Side-chain replacements in a nanobody against a DUF488 family protein

Our target is a DUF488 family protein, with this sequence: MSTIKTVRIYAKEQPAGYRILVDRLWPRGIKKEAANLDEWEKELAPSRDLRIWFKHDPARYPDFRQDYLEELADNPEWPPFVEHLQELLQKGDVLFLYGAKDEEHNQAVVLKEAAKEALAKLP

Our starting nanobody, numbered sequentially along the chain, is: QLQLVESGGGLVQAGGSMRLSCAASGTIINIYLGWHRQAPGKQRELVAKILGDTTKYDDSVKGRFTISRDNTKNTVYLQMNSLKVEDTAVYYCAARLIGAGNSTYWGQGTQVTVSS

Every structure here is computed rather than measured, as is every verdict on whether a change strengthens, weakens or preserves binding.

We begin with Tyr32Phe, in the binder's CDR1. The computed result is far weaker binding to the target. Tyr32 rests against the target's Asp67 and Glu71 and forms a hydrogen bond to Glu71. Phenylalanine keeps the ring but lacks the hydroxyl, and with it the nanobody can no longer be placed reliably on the target. We can infer that the bond from hydroxyl to carboxylate matters a great deal. The starting sequence remains our template, the best design so far and the one we build on.

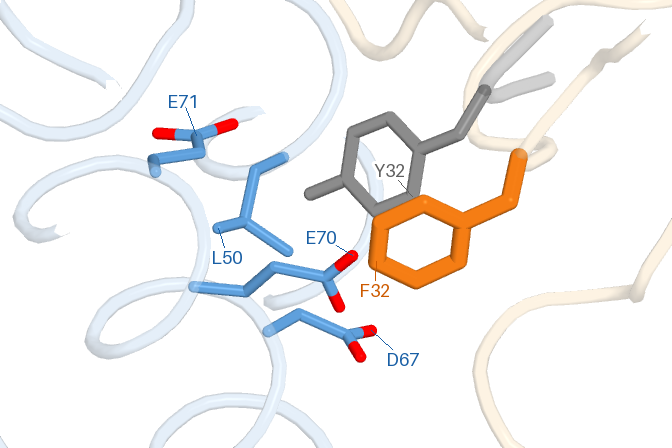
Tyr32Phe is shown with the old side chain in gray, the new one in orange, and target residues Leu50, Asp67, Glu70 and Glu71 in blue. In every panel, a dashed line is a polar contact in that particular model; the text goes by what most predictions agree on, which may be fewer bonds.

Now take Asn102Gln, in CDR3. Under this replacement, the predicted affinity hardly moves. The asparagine only grazes the target's Gln66, and glutamine, one carbon longer, finds no lasting partner. There seems to be little at stake here, and we keep Asn102.

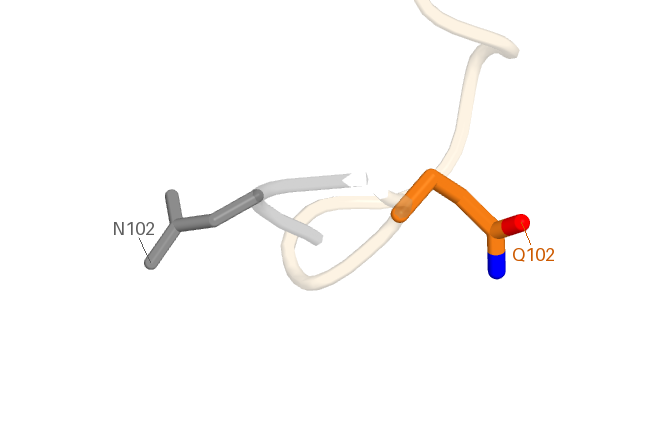
Asn102Gln is shown with the old binder laid onto the new pose and no target residue near enough to draw.

The next design carries Leu51Trp, in CDR2, which is predicted to leave the binder holding the target more tightly. Leucine lies against the target's Glu70, Glu71 and Asp74. Tryptophan keeps Glu71 and Asp74, gives up Glu70 and reaches Asn75. Its broad ring, which includes a polar NH, may suit this polar surface better than a purely aliphatic side chain does. Trp51 goes into the template.

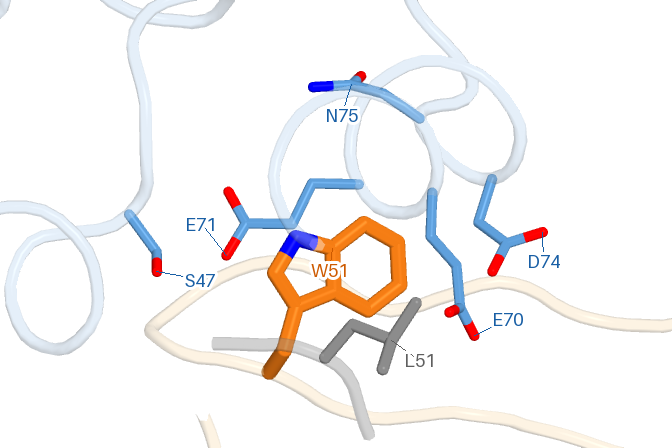
Leu51Trp is shown among target residues Ser47, Glu70, Glu71, Asp74 and Asn75.

Back in CDR1, we try Asn30Gly, and the outcome is a binder expected to be tighter than the template. Asparagine makes only glancing contact with the target's Asp49, whereas glycine forms a hydrogen bond to it through the backbone. Glycine allows backbone shapes that other residues resist, so it plausibly lets the loop settle against that aspartate. We carry Gly30 forward along with Trp51.

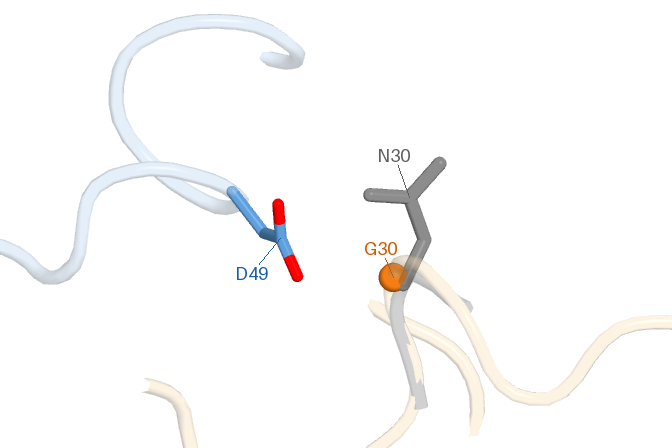
Asn30Gly is shown beside the target's Asp49.

What about Trp51Thr, in CDR2? In the predictions, it appears to be about neutral. Threonine loses the contact with the target's Asn75, but it touches Glu70, Glu71 and Asp74 and adds a hydrogen bond to Asp74. Elsewhere, the binder's Asp53 meets the target's Ser47, while the binder's Lys49 loses its salt bridge to Glu70. These gains and losses may roughly cancel. The template keeps tryptophan.

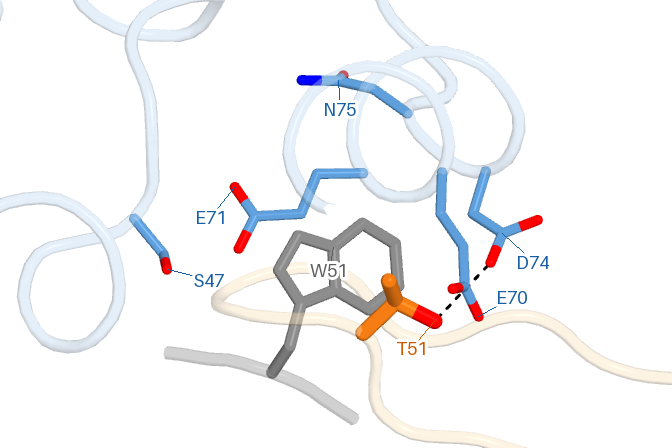
Trp51Thr is shown with target residues Ser47, Glu70, Glu71, Asp74 and Asn75.

We move to CDR3 for Arg96Tyr. Applied to the template, it strongly disfavors modelled binding. Arg96 forms salt bridges with Asp67 and Glu70, neighbors on one face of a target helix. Tyrosine has no positive charge to offer them, and the design has no dependable binding position. The likely lesson is that this charge pairing anchors the interface, and Arg96 stays.

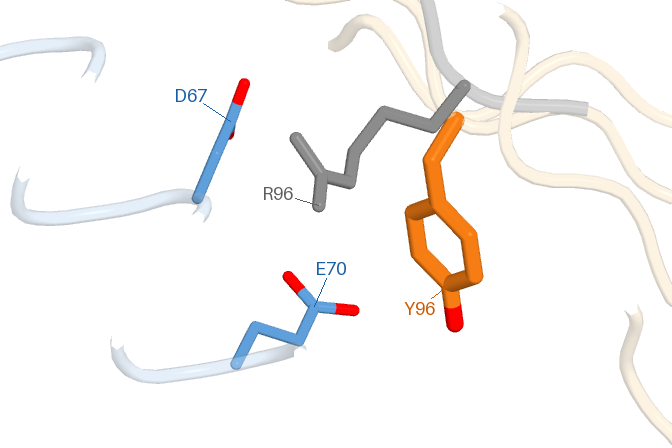
Arg96Tyr is shown laid onto the earlier design's pose, next to the target's Asp67 and Glu70.

Next comes Ile31Tyr, in CDR1, for which we compute tighter binding to the target. Neither isoleucine nor tyrosine touches the target consistently. Elsewhere, the binder's Ile98 loses contact with the target's Trp53, and the binder's Lys49 stops pressing against Asp74, although their salt bridge survives. The contacts do not explain this gain. Tyr31 joins Gly30 and Trp51 in the template.

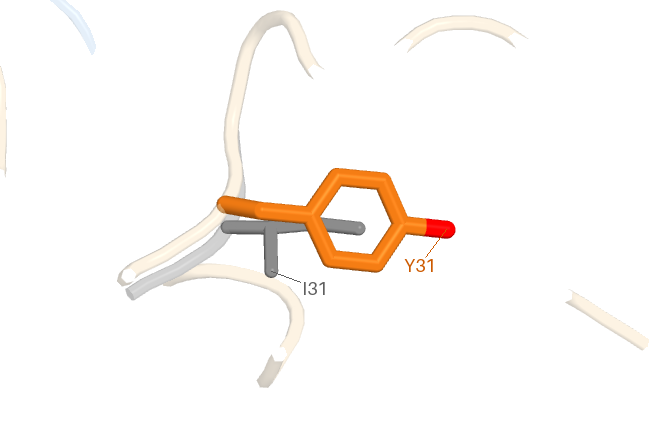
Ile31Tyr is shown with no target residue close enough to be drawn.

In CDR2, consider Lys56Gly. Under this replacement, the predicted affinity moves downward. Lys56 lies against the target's Asp74 and forms a salt bridge with it, while glycine, with no side chain, scarcely reaches it. The binder's Ile98 regains the target's Trp53, but that apparently cannot make up for the missing lysine. We keep Lys56.

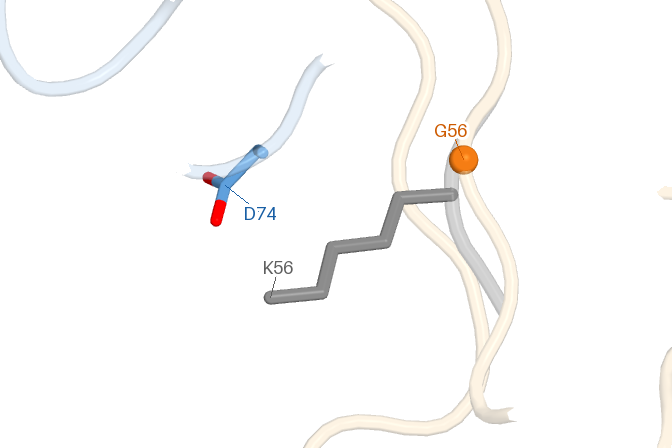
Lys56Gly is shown beside the target's Asp74.

The following design has Ala100Gly, in CDR3, which is expected to leave the nanobody binding about as tightly as before. Alanine just brushes the target's Trp53, and glycine makes no persistent contact. The methyl group seems to contribute little, and the template is unchanged.

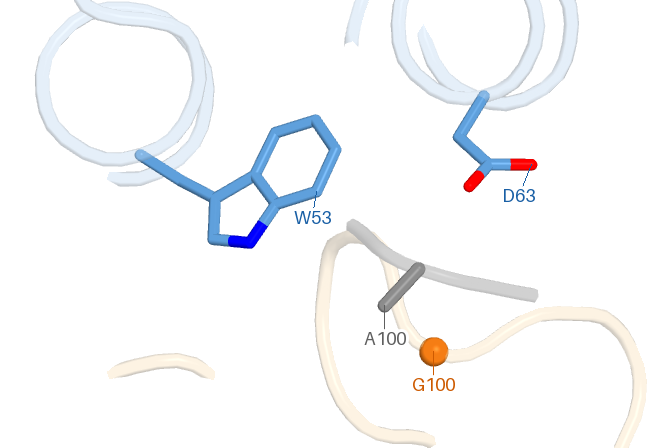
Ala100Gly is shown with target residues Trp53 and Asp63.

We return to CDR2 with Trp51Val, and the prediction is a binder looser than the template. Valine still meets the target's Glu71 and Asp74, but it does not reach Asn75. Other binder residues gain contacts: Lys49 settles against Asp74, Asp53 forms a salt bridge with the target's Arg24, and Ile98 touches the target's Trp53. Evidently these are not enough. Recall that threonine, of similar size and shape, matched tryptophan in an earlier template. That suggests its hydroxyl supplies something valine's methyl cannot. Trp51 stays.

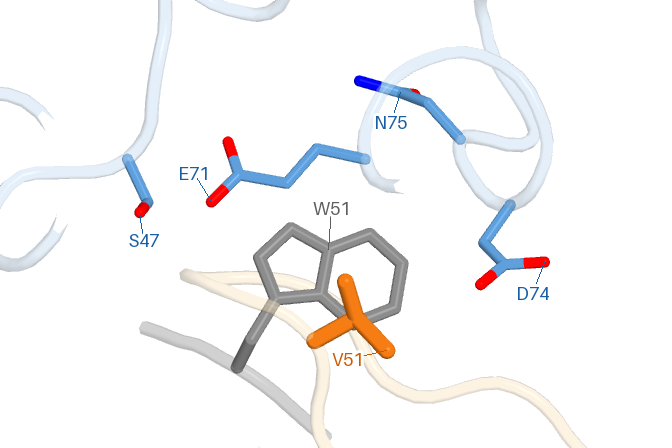
Trp51Val is shown among target residues Ser47, Glu71, Asp74 and Asn75.

Nearby in CDR2, we try Lys49Ile. By the calculations, it appears to compromise binding severely. Lys49 makes salt bridges to the target's Glu70 and Asp74. Isoleucine offers those carboxylates only a shorter, uncharged hydrocarbon, and no convincing complex emerges. As with Arg96, a positive charge shared between acidic residues looks central, so we retain the lysine.

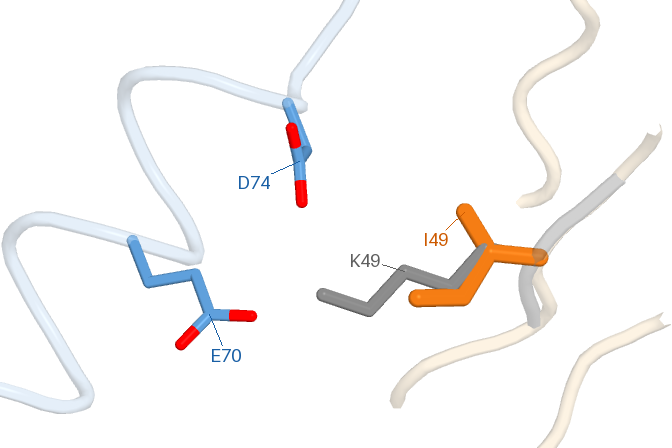
Lys49Ile is shown laid onto the earlier design's pose, with the target's Glu70 and Asp74.

Now we revisit Tyr32Phe in CDR1, this time with Gly30, Tyr31 and Trp51 present. Applied to this template, it again heavily disfavors predicted binding. Tyrosine still sits against the target's Asp67 and Glu71, hydrogen bonded to the latter, and with phenylalanine the binder's placement again becomes uncertain. The replacements we have gathered do not seem to make the hydroxyl dispensable, and Tyr32 remains.

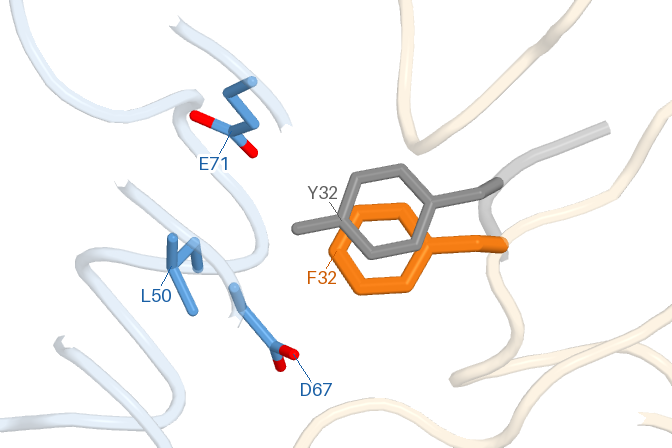
Tyr32Phe is shown with target residues Leu50, Asp67 and Glu71.

At the same position, take Tyr32Asp. Here the computed binding is far weaker. Aspartate is polar, but it has neither the ring that lies on the target's Asp67 and Glu71 nor the hydroxyl that bonds to Glu71, and it brings a negative charge toward both. No trustworthy bound arrangement is found. Taken with phenylalanine, this suggests that the position needs a hydrogen bond donor with tyrosine's reach. We leave the template alone.

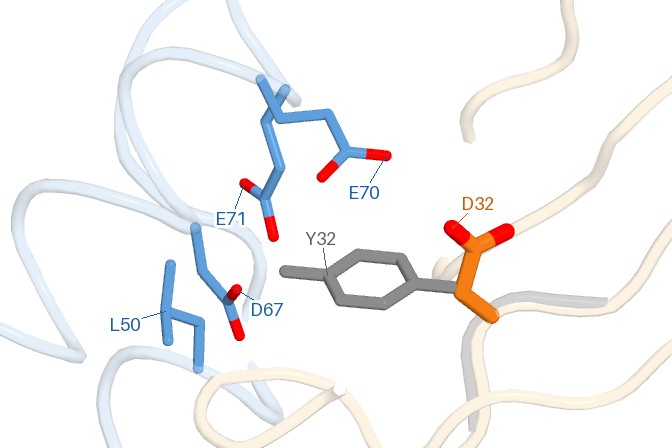
Tyr32Asp is shown laid onto the earlier design's pose, among target residues Leu50, Asp67, Glu70 and Glu71.

Trp51Leu puts the original residue back in CDR2. Under this replacement, the modelled affinity falls. Leucine recovers the target's Glu70 and keeps Glu71 and Asp74, but loses Asn75. As with valine, the binder's Asp53 pairs with the target's Arg24 and the binder's Ile98 meets the target's Trp53, seemingly without making up the difference. The preference for tryptophan over leucine therefore holds after the changes in CDR1, and we keep Trp51.

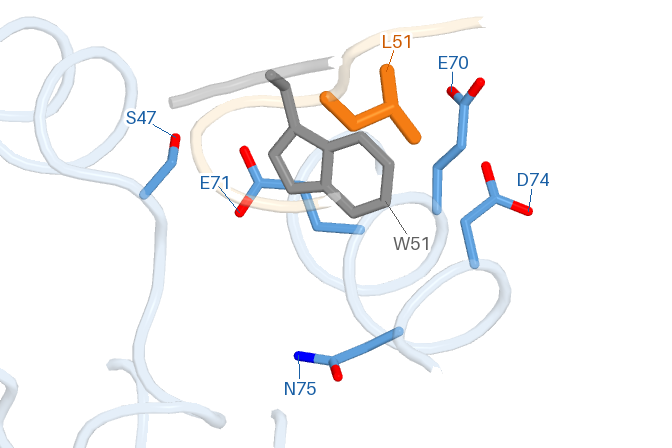
Trp51Leu is shown with target residues Ser47, Glu70, Glu71, Asp74 and Asn75.

Over in CDR3, Gly101Pro is predicted to leave the binder holding on about as tightly as the template. Glycine has no stable contact with the target. Proline leans on the target's Gln66, and the binder's Ile98 picks up the target's Trp53. The loop seems to tolerate a much more rigid residue, but the added contacts bring no clear benefit, so Gly101 stays.

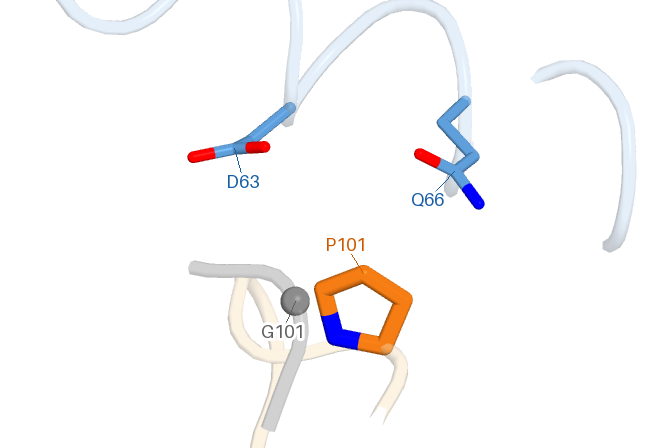
Gly101Pro is shown near the target's Asp63 and Gln66.

With Gly101Val at that same CDR3 position, the expected outcome is a binder on par with the template. Valine also reaches the target's Gln66, where glycine has no partner, and the binder's Ile98 again meets the target's Trp53. Two different side chains give the same answer, which suggests that these contacts add little. We do not adopt the valine.

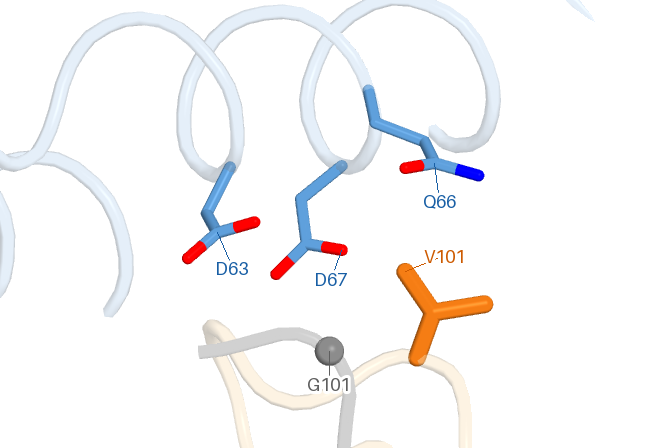
Gly101Val is shown near target residues Asp63, Gln66 and Asp67.

The best design overall therefore carries Asn30Gly, Ile31Tyr and Leu51Trp. It is predicted to bind far better than the starting nanobody, and its interface is modelled with confidence. Its sequence is: QLQLVESGGGLVQAGGSMRLSCAASGTIIGYYLGWHRQAPGKQRELVAKIWGDTTKYDDSVKGRFTISRDNTKNTVYLQMNSLKVEDTAVYYCAARLIGAGNSTYWGQGTQVTVSS

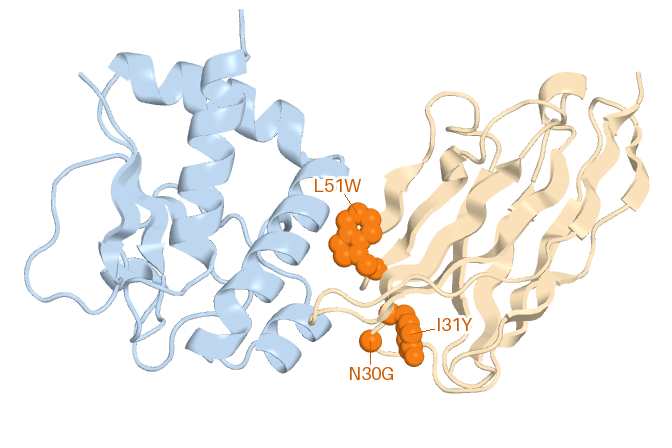
The whole final complex is shown with the target in pale blue, the binder in pale orange, and the side chains that differ from the start as orange spheres.

So what does this target want from a binder? It presents an acidic helical face made of Asp67, Glu70, Glu71 and Asp74, and the predictions favor meeting it with positive charges and hydrogen bond donors. The binder positions that seem to carry the interface are Arg96, paired with Asp67 and Glu70, Lys49, paired with Glu70 and Asp74, and Tyr32, hydrogen bonded to Glu71. Lys56 adds a supporting charge at Asp74. In CDR3, Ile98 rests on the target's Asp49 and Leu50, and the backbone of Gly99 bonds to Asp67, though neither binder position is tested by a replacement.

Around that core, the predictions favor tryptophan at binder position 51, with threonine a comparable alternative. They favor glycine at 30, where the backbone can bond to the target's Asp49, and tyrosine at 31, for reasons the contacts do not reveal. Binder positions 100 to 102 are indifferent to the replacements tried, even those that add contacts. What the predictions advise against is removing the positive side chains at 49, 56 or 96, dropping the hydroxyl or introducing an acid at 32, and using a purely aliphatic residue such as leucine or valine at 51.